# A Charged Rim and a Greasy Center: Fitting a Nanobody to Cytochrome c

The target was cytochrome c from the bacterium *Neptunomonas*, one of a family of heme proteins best known for carrying electrons. The site considered here posed a mixed chemical problem. Its helices offered hydrophobic side chains (F42, A47, F132, A136), but positive charge surrounded them: K43, R52, R137, K140, R147 and R149. A binder therefore had to satisfy greasy surface and basic groups side by side.

The binder was a nanobody, a single antibody domain that contacts its target mainly through three loops, CDR1 to CDR3. Both chains are numbered sequentially from their first residue, not by an antibody scheme.

Everything said here about structure and binding was computed, not measured, and whether any of these designs truly binds is unknown.

Target sequence: MRKLIAGIVFFMSIAGISQAEVATDDYVTYRQSVFNLMGWHFKQMGAMIQGRTDYDATEFKQRAEAVAALAQMPAEGFIPETRDTQLPHHVKPEVWYQTERFDELMQGLVVSTTELAKQAGAEDKDDLRAAFGKVARQCKSCHDRYRERM

Starting nanobody, the first parent sequence: QVQLVESGGGLVQAGGSLRLSCAASGADFPFEEMTWFRQAPGKEREFVAAVSADGRSTTYLPSVKGRFTISRDNAKNTVYLQMSSLKPEDTAVYYCGGDENEWYGYLGLYDYWGQGTQVTVSS

Predicted complex (target, then binder):
């Protein structure tokens, strides 16, 4: 006759793992800081493209590479928990509901800034101006959809 | 609806002067940077002059510095370009551009553009 073996009750204790916390509002400050740094470089590149300042191919390339690296960073700062932040900001609510479109625009920024960095330092102004213009239109497209007017 | 309307262009002899105006209508807000650009036939549009929101900071294309003066009157929502010592090389369609965000000026992507005013400088 069969003997039933008593089952072992497996008890998993959840051990508290202490991790460094990032306050929710730090994500807001993070994305704002990344965009401010991108703007800093972009203004100076744009001034060279427009002839407001002398074109320096070495400086332009360094700034284009900085913008390409920075373009990969802002998405991390757009967590849903920041939707109701009390910090000053200009983000339209649509960013939280149109996530596929927002992600497409963010990826477009990464692609266009990478292409600009590859073309930076060239002496052919027409190709450089076209690549810079593509990045500028990415900035504007996102701002028109997801940034409130001041 | 916001509109920018340029005026004051025309035909002038070399060494002469013109004053261009760009009036904004329908705007509930002052523009940040306002800018004059120009485009000669067969050439790219080029920056001419810019003025900050408060009128205190100005920037000029090197070839027009000392000859052209940009200013603005925020009470009238109007930007001006006083051109003097005009040369045949200044012949172009002159456009004003403005935006609520100074960033777009550096990107060449103003939200608002005028239709342009023709300046022709004869030798």
């Amino acid at each position: 006759m069969r003997k039933l073996i008593a089952g072992i009750v497996f008890f998993m204790s959840i051990a508290g793992i202490s991790q460094a916390e990032v306050a929710t509002d730090d994500y807001v400050t993070y994305r704002q800081s990344v965009f401010n740094l991108m703007g800093w470089h972009f203004k100076q590149m744009g001034a060279m493209i427009q002839g407001r300042t002398d074109y320096d191919a070495t400086e332009f390339k360094q700034r284009a590479e900085a913008v390409a690296a920075l373009a990969q960073m802002p998405a991390e700062g757009f967590i849903p928990e920041t939707r109701d932040t009390q910090l000053p900001h200009h983000v339209k609510p649509e960013v939280w509901y149109q996530t596929e479109r927002f992600d497409e625009l963010m990826q477009g920024l990464v692609v266009s800034t990478t292409e600009l960095a590859k073309q930076a330092g060239a002496e052919d102004k027409d190709d450089l101006r076209a690549a810079f213009g593509k990045v500028a239109r990415q900035c504007k497209s996102c701002h028109d959809r997801y940034r409130e007017r001041m | 609806q916001v509109q920018l309307v340029e005026s004051g262009g025309g035909l002038v002899q070399a060494g002469g002067s013109l004053r261009l105006s760009c009036a904004a209508s329908g705007a509930d807000f002052p523009f940040e940077e306002m800018t004059w650009f120009r485009q000669a036939p067969g050439k790219e549009r080029e920056f001419v002059a810019a003025v900050s929101a408060d009128g205190r900071s100005t920037t000029y294309l090197p070839s027009v510095k000392g000859r052209f003066t940009i200013s603005r009157d925020n009470a009238k929502n109007t930007v001006y370009l006083q051109m003097s010592s005009l040369k045949p090389e200044d012949t172009a369609v002159y456009y004003c551009g403005g935006d609520e965000n100074e960033w777009y000026g550096y990107l060449g992507l103003y939200d608002y553009w005028g239709q342009g005013t023709q300046v022709t400088v004869s030798s």

The model could not settle on how this first parent sequence docked, so its contacts could not be described.

## 1. D111P

With the parent sequence as the baseline, D111P was predicted to keep affinity for the target about where it was. Position 111 lies late in CDR3. The mutation swapped a negative side chain for a rigid, uncharged one, but neither version gave a trustworthy docked arrangement, so the contacts explain nothing here. The parent sequence was retained.

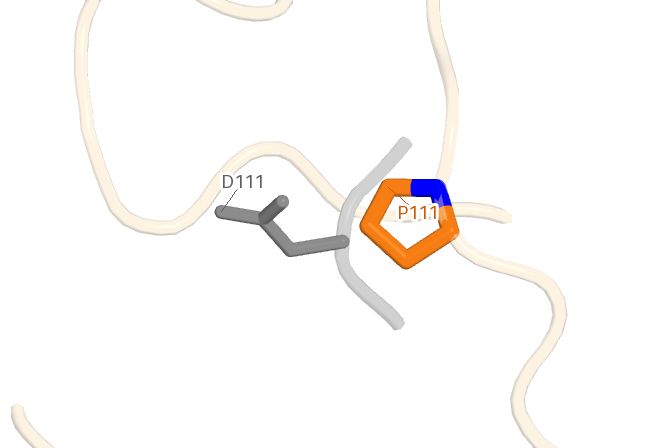
Close-up of D111P, with the old binder laid onto the new pose, the old side chain in gray and the new one in orange; no target residue (blue in these close-ups) is near enough to be drawn. Dashes in these pictures mark polar contacts in a single prediction; only those that persist from model to model count as bonds in the text.

## 2. E33I and Y106H

Upon E33I and Y106H together, the complex was predicted to form less readily. E33 sits in CDR1 and Y106 in the middle of CDR3. Isoleucine removed a negative charge that could have suited a basic surface, and histidine replaced tyrosine's larger ring. Either loss might have mattered, but without a reliable pose this is only an inference. The parent sequence stayed.

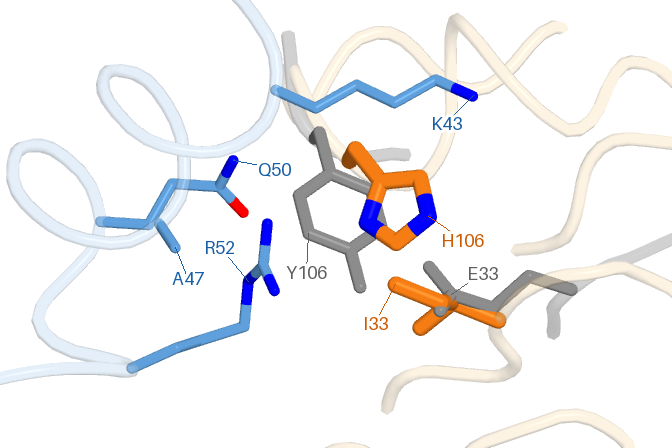
Close-up of Y106H and E33I, with target residues K43, A47, Q50 and R52.

## 3. Y106D and L109M

For this binder, Y106D combined with L109M was predicted to hinder binding. Both positions are in CDR3. Aspartate brought a negative charge but gave up the aromatic ring, while methionine exchanged one hydrophobic side chain for a more flexible one. The docking remained unresolved, so the charge gained at 106 may simply not have repaid the lost ring. The candidate was set aside.

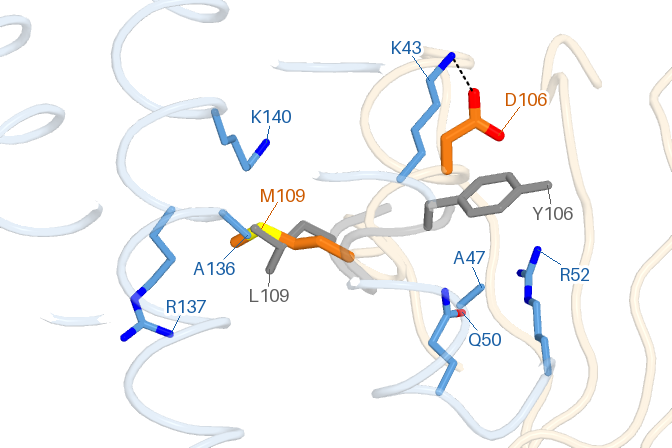
Close-up of Y106D and L109M, with target residues K43, A47, Q50, R52, A136, R137 and K140.

## 4. E33L and L109F

With the same parent sequence as the baseline, E33L plus L109F was predicted to lower affinity for the target. The first mutation again replaced the CDR1 acid with a hydrophobic residue; the second put a bulky ring at CDR3 position 109. Lost charge or excess size could be to blame, but no dependable contacts were available to decide. Neither mutation was carried forward.

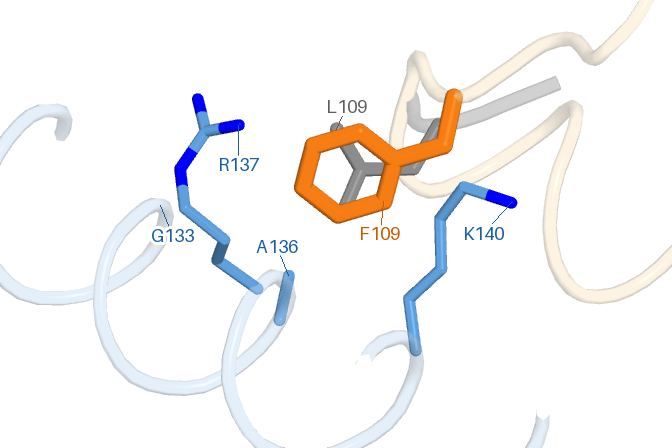
Close-up of L109F, with target residues G133, A136, R137 and K140.

## 5. L107F and G108N

Upon L107F and G108N, the complex was predicted to form more readily. These neighbors lie in CDR3, and with them the model gave a confident pose for the first time. F107 settled against the target's F42, F132 and A136, while N108 made no lasting contact. An aromatic side chain plausibly suits that hydrophobic patch, although the two mutations were never separated. Both entered the new parent sequence.

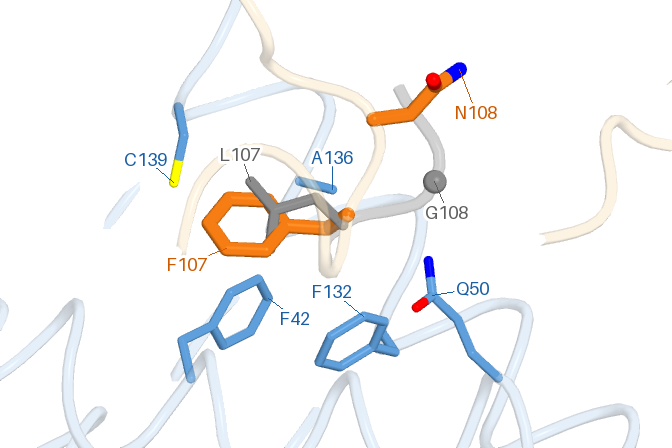
Close-up of L107F and G108N, with target residues F42, Q50, F132, A136 and C139.

## 6. D111L and Y112F

For this binder, D111L with Y112F was predicted to hinder binding severely. In the parent sequence, D111 now formed salt bridges with the target's R147 and R149, and Y112 lay against R149. Leucine cannot make a salt bridge, and phenylalanine lacks tyrosine's hydroxyl. The confident pose vanished, and loss of the negative charge is a likely contributor. The parent sequence was unchanged.

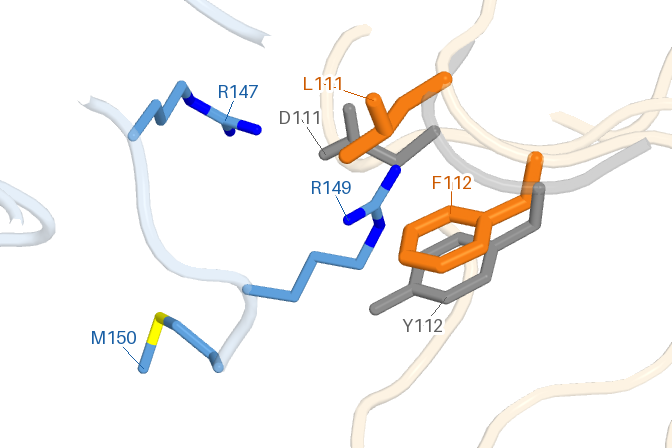
Close-up of D111L and Y112F, laid onto the earlier design's pose, with target residues R147, R149 and M150.

## 7. Y106Q and Y112M

With the parent sequence as the baseline, Y106Q and Y112M together were predicted to lower affinity for the target. Y106 had rested on the target's K43, G46, A47 and R52 and hydrogen-bonded to R52; Y112 had touched R149. Glutamine is polar and methionine hydrophobic, but neither is aromatic. Losing two rings may explain the result, though no clear pose survived to show it. Both tyrosines were kept.

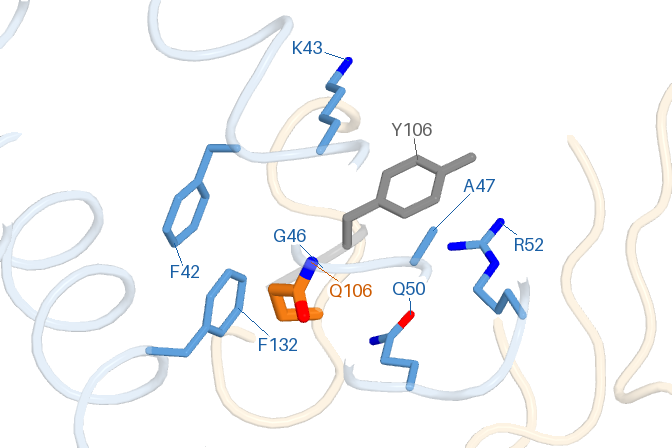
Close-up of Y106Q, with target residues F42, K43, G46, A47, Q50, R52 and F132.

## 8. Y106F and L109M

Upon Y106F and L109M, the complex was predicted to form less readily. Here position 106 kept its ring and lost only its hydroxyl, and with it the means to hydrogen-bond to the target's R52. L109 had been in contact with the target's K140. The missing hydroxyl is a reasonable suspect, but methionine at 109 may have contributed, and the docking was again uncertain. The parent sequence continued.

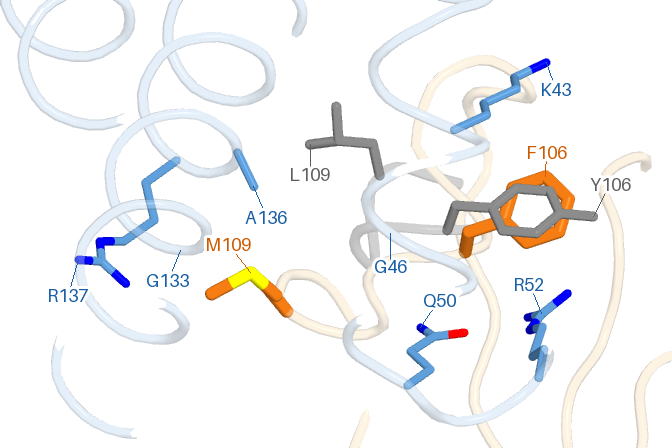
Close-up of Y106F and L109M, with target residues K43, G46, Q50, R52, G133, A136 and R137.

## 9. T59Y and Y106R

For this binder, T59Y paired with Y106R was predicted to hinder binding strongly. T59, in CDR2, had lain against the target's R52, the same residue Y106 hydrogen-bonded to. Arginine brought positive charge to a place already lined by K43 and R52, so repulsion is a plausible cause. The larger tyrosine at 59 could also have interfered. The candidate was not kept.

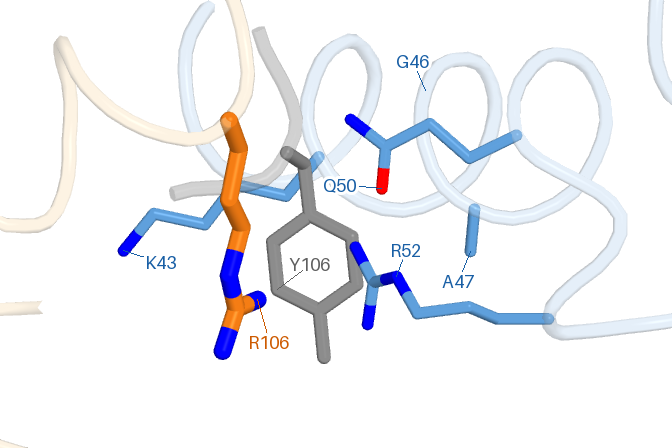
Close-up of Y106R, with target residues K43, G46, A47, Q50 and R52.

## 10. W103A and L109W

With the parent sequence as the baseline, W103A plus L109W was predicted to lower affinity for the target. In CDR3, W103 had covered the target's G39 and K43, while L109 touched K140. Alanine gave up most of the surface at 103, and tryptophan added much more at 109. The harm may have come from too little bulk in one place, too much in the other, or both. Neither mutation was adopted.

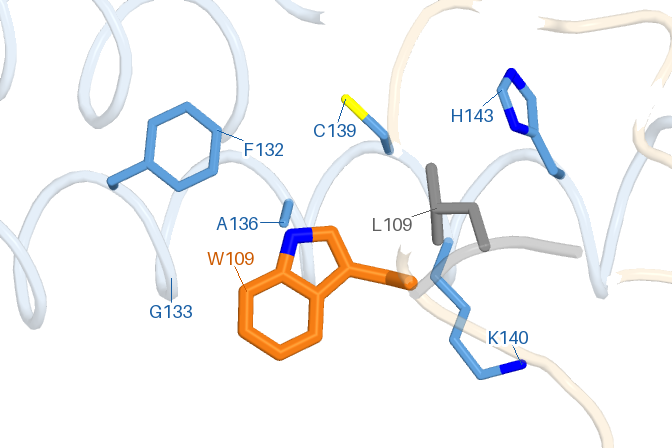
Close-up of L109W, with target residues F132, G133, A136, C139, K140 and H143.

## 11. L109I

Upon L109I alone, the complex was predicted to form less readily. Leucine and isoleucine are equally hydrophobic for most purposes and the same size, but isoleucine branches closer to the backbone. Since L109 had met the target's K140, side-chain shape probably mattered here, though the variant's own contacts could not be resolved. Leucine remained in the parent sequence.

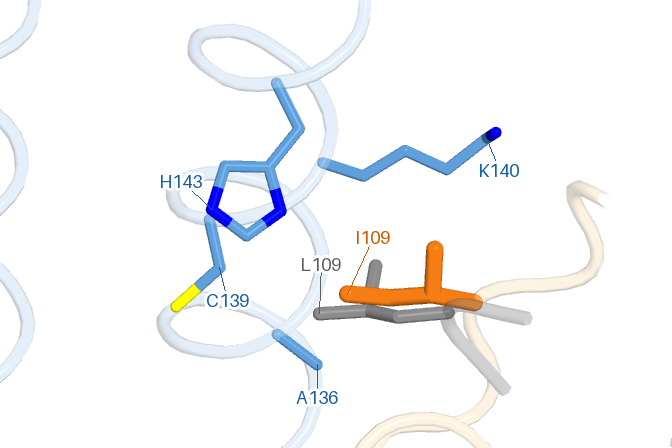
Close-up of L109I, laid onto the earlier design's pose, with target residues A136, C139, K140 and H143.

## 12. Y104F and Y106F

For this binder, Y104F with Y106F was predicted to hinder binding. Both mutations kept an aromatic ring and removed a hydroxyl. Y104 had leaned on the target's H143 and R147 and hydrogen-bonded to R147; Y106 had hydrogen-bonded to R52. Phenylalanine's side chain can do neither, which fits the decline without showing which tyrosine mattered more. Both were retained.

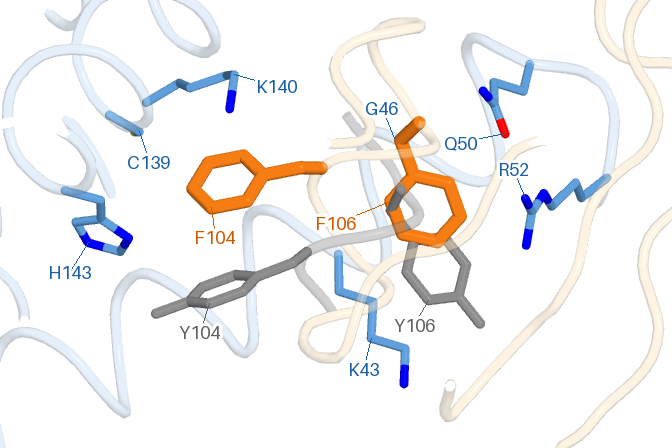
Close-up of Y106F and Y104F, with target residues K43, G46, Q50, R52, C139, K140 and H143.

## 13. E100L and Y106E

With the parent sequence as the baseline, E100L and Y106E were predicted to lower affinity for the target greatly. E100, early in CDR3, had rested against the target's M150. Leucine could still offer hydrophobic contact there, but no charge. Glutamate at 106 supplied charge without a ring. The pair may have lost something needed at each position, yet the pose was too uncertain to apportion blame. The parent sequence held.

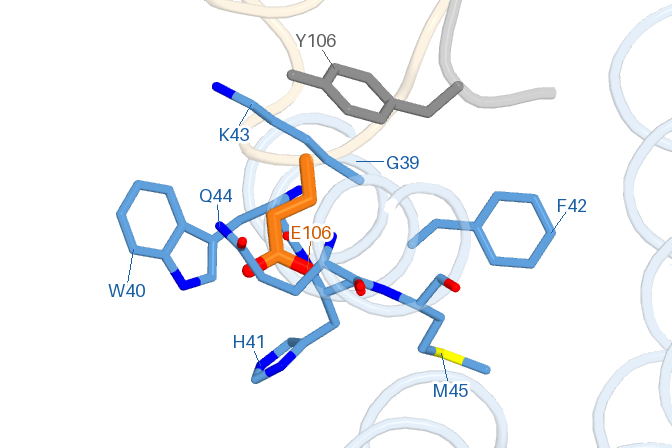
Close-up of Y106E, laid onto the earlier design's pose, with target residues G39, W40, H41, F42, K43, Q44 and M45.

## 14. N101D and W103L

Upon N101D and W103L, the complex was predicted to form far more readily. N101 had made no lasting contact; D101 formed a salt bridge with the target's R147. W103 had covered G39 and K43, whereas L103 reached F42 and K43. Nearby, E100 gained contact with R149 and a hydrogen bond to the backbone of M150, and Y104 gained contact with K140, while Y112 lost its contact with R149. The new opposite-charge pairing likely helped, but the contribution of each mutation remains unknown. Both joined the parent sequence.

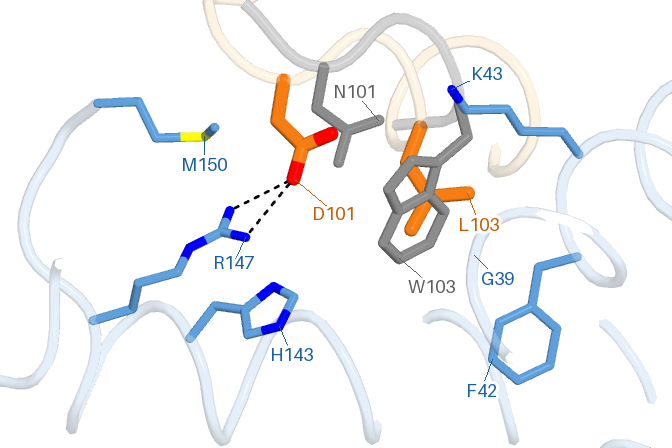
Close-up of W103L and N101D, with target residues G39, F42, K43, H143, R147 and M150.

## 15. N108R and Y112N

For this binder, N108R together with Y112N was predicted to hinder binding strongly. N108 had by now acquired a hydrogen bond to the target's Q50, and Y112 had only a marginal contact with R149. Arginine added positive charge to a largely basic site, a likely handicap, while asparagine removed a ring. No reliable pose remained, and the two effects cannot be separated. The parent sequence was preserved.

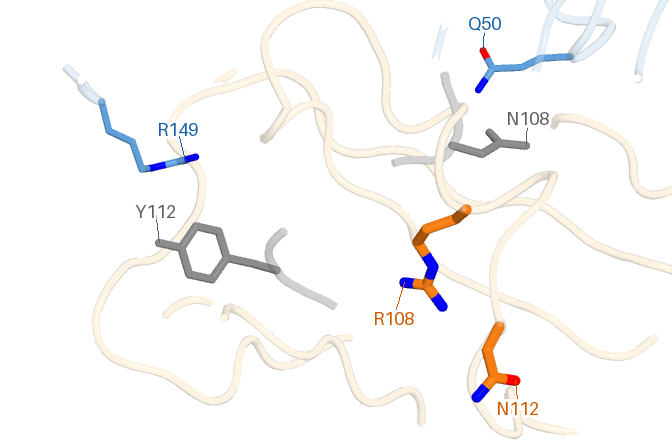
Close-up of N108R and Y112N, with target residues Q50 and R149.

## 16. T59Q and F107K

With the parent sequence as the baseline, T59Q and F107K were predicted to lower affinity for the target greatly. Q59 exchanged T59's contact with R52 for a hydrogen bond to it. F107 had lain among the target's F42, F132, A136 and C139; K107 instead lay against K140, a like charge. The whole pose shifted, and some new contacts elsewhere did not compensate. Putting a positive charge in place of a hydrophobic ring is the likelier problem. Neither mutation was kept.

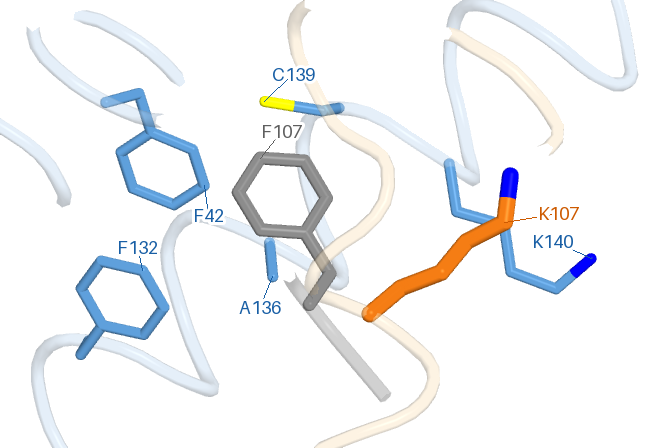
Close-up of F107K, with target residues F42, F132, A136, C139 and K140.

## 17. E100D

Upon E100D, the complex was predicted to form more readily. The shorter acid kept its hydrogen bond to the backbone of the target's M150 and its contact with R149, and added a salt bridge with R149. It gave up E100's contact with the M150 side chain. F29 in CDR1 and Y112 also came to rest on R149, while the backbone of G105 lost a hydrogen bond to R52. The added salt bridge probably outweighed these losses. D100 became part of the parent sequence.

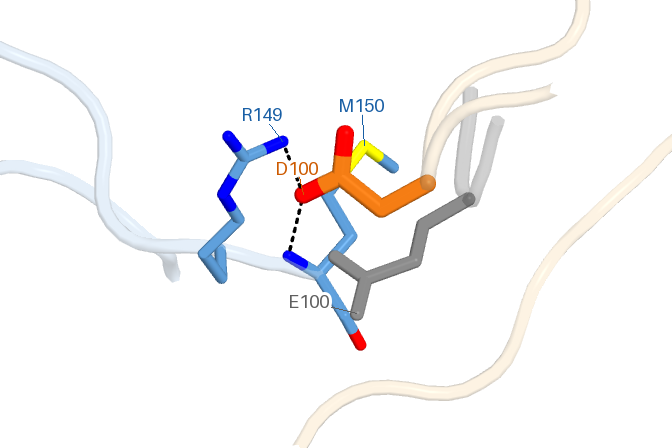
Close-up of E100D, with target residues R149 and M150.

## 18. F107Y

For this binder, F107Y was predicted to hinder binding strongly. The ring stayed, but a hydroxyl was added. Y107 still touched the target's F42 and A136 but no longer F132 or C139. Elsewhere, L103 lost F42 and D111 lost its salt bridge with R149; the regained hydrogen bond from G105's backbone to R52 did not make up for this. A polar group probably suits this hydrophobic patch poorly. F107 was retained.

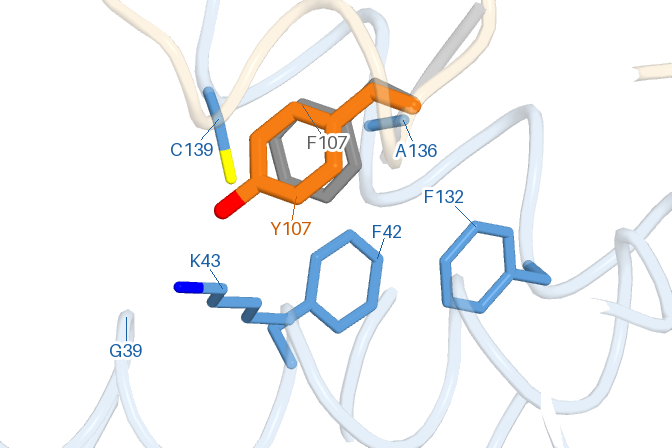
Close-up of F107Y, with target residues G39, F42, K43, F132, A136 and C139.

## The resulting design

The overall best was the parent sequence carrying E100D, N101D, W103L, L107F and G108N, predicted to bind far better than the starting nanobody.

Final nanobody: QVQLVESGGGLVQAGGSLRLSCAASGADFPFEEMTWFRQAPGKEREFVAAVSADGRSTTYLPSVKGRFTISRDNAKNTVYLQMSSLKPEDTAVYYCGGDDDELYGYFNLYDYWGQGTQVTVSS

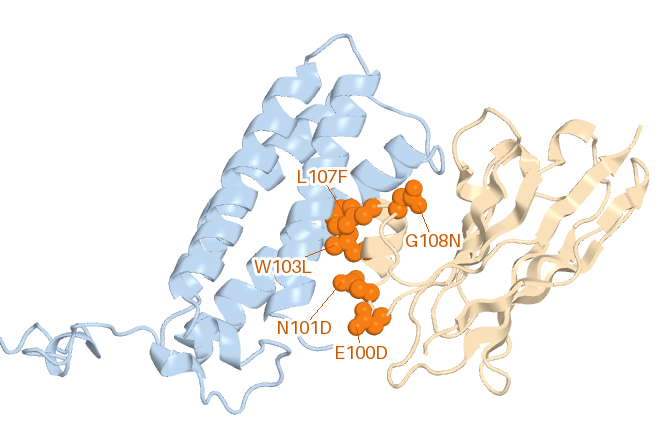
The whole final complex, with the target in pale blue, the binder in pale orange, and the side chains that differ from the start shown as orange spheres.

## What this target wants from a binder

The predictions favored a hydrophobic center ringed by acids. At the center, position 107 wanted phenylalanine, set among the target's F42, F132, A136 and C139. Tyrosine alone was far worse there, and lysine also failed, though alongside T59Q. Leucine suited position 109, where isoleucine alone was worse; methionine, phenylalanine and tryptophan also fared badly, always in company. L103 added contact with F42, but its benefit was never separated from that of N101D.

Around that center, acids answered the target's basic residues. Aspartate at 100 had the clearest support, having been tested alone. In the final model D99 and D100 paired with R149, D101 with R147, E102 with K43, E33 with R52, and D111 with K140 and R149, despite D111's proximity to the target's D144.

Position 106 favored tyrosine, which met K43, G46, A47 and R52. No replacement offered both its large ring and its hydroxyl, and all were predicted to be worse, though none was tested alone. Y104 and Y112 looked worth keeping on similar but thinner evidence.

The main thing to avoid was added positive charge: the candidates with arginine at 106 or 108, or lysine at 107, all fell far behind, though each carried a second mutation. Negative charge was no cure-all either, since acids at 106 also did poorly. The predictions favored placing acids opposite the arginines and lysines while leaving the hydrophobic and tyrosine contacts intact.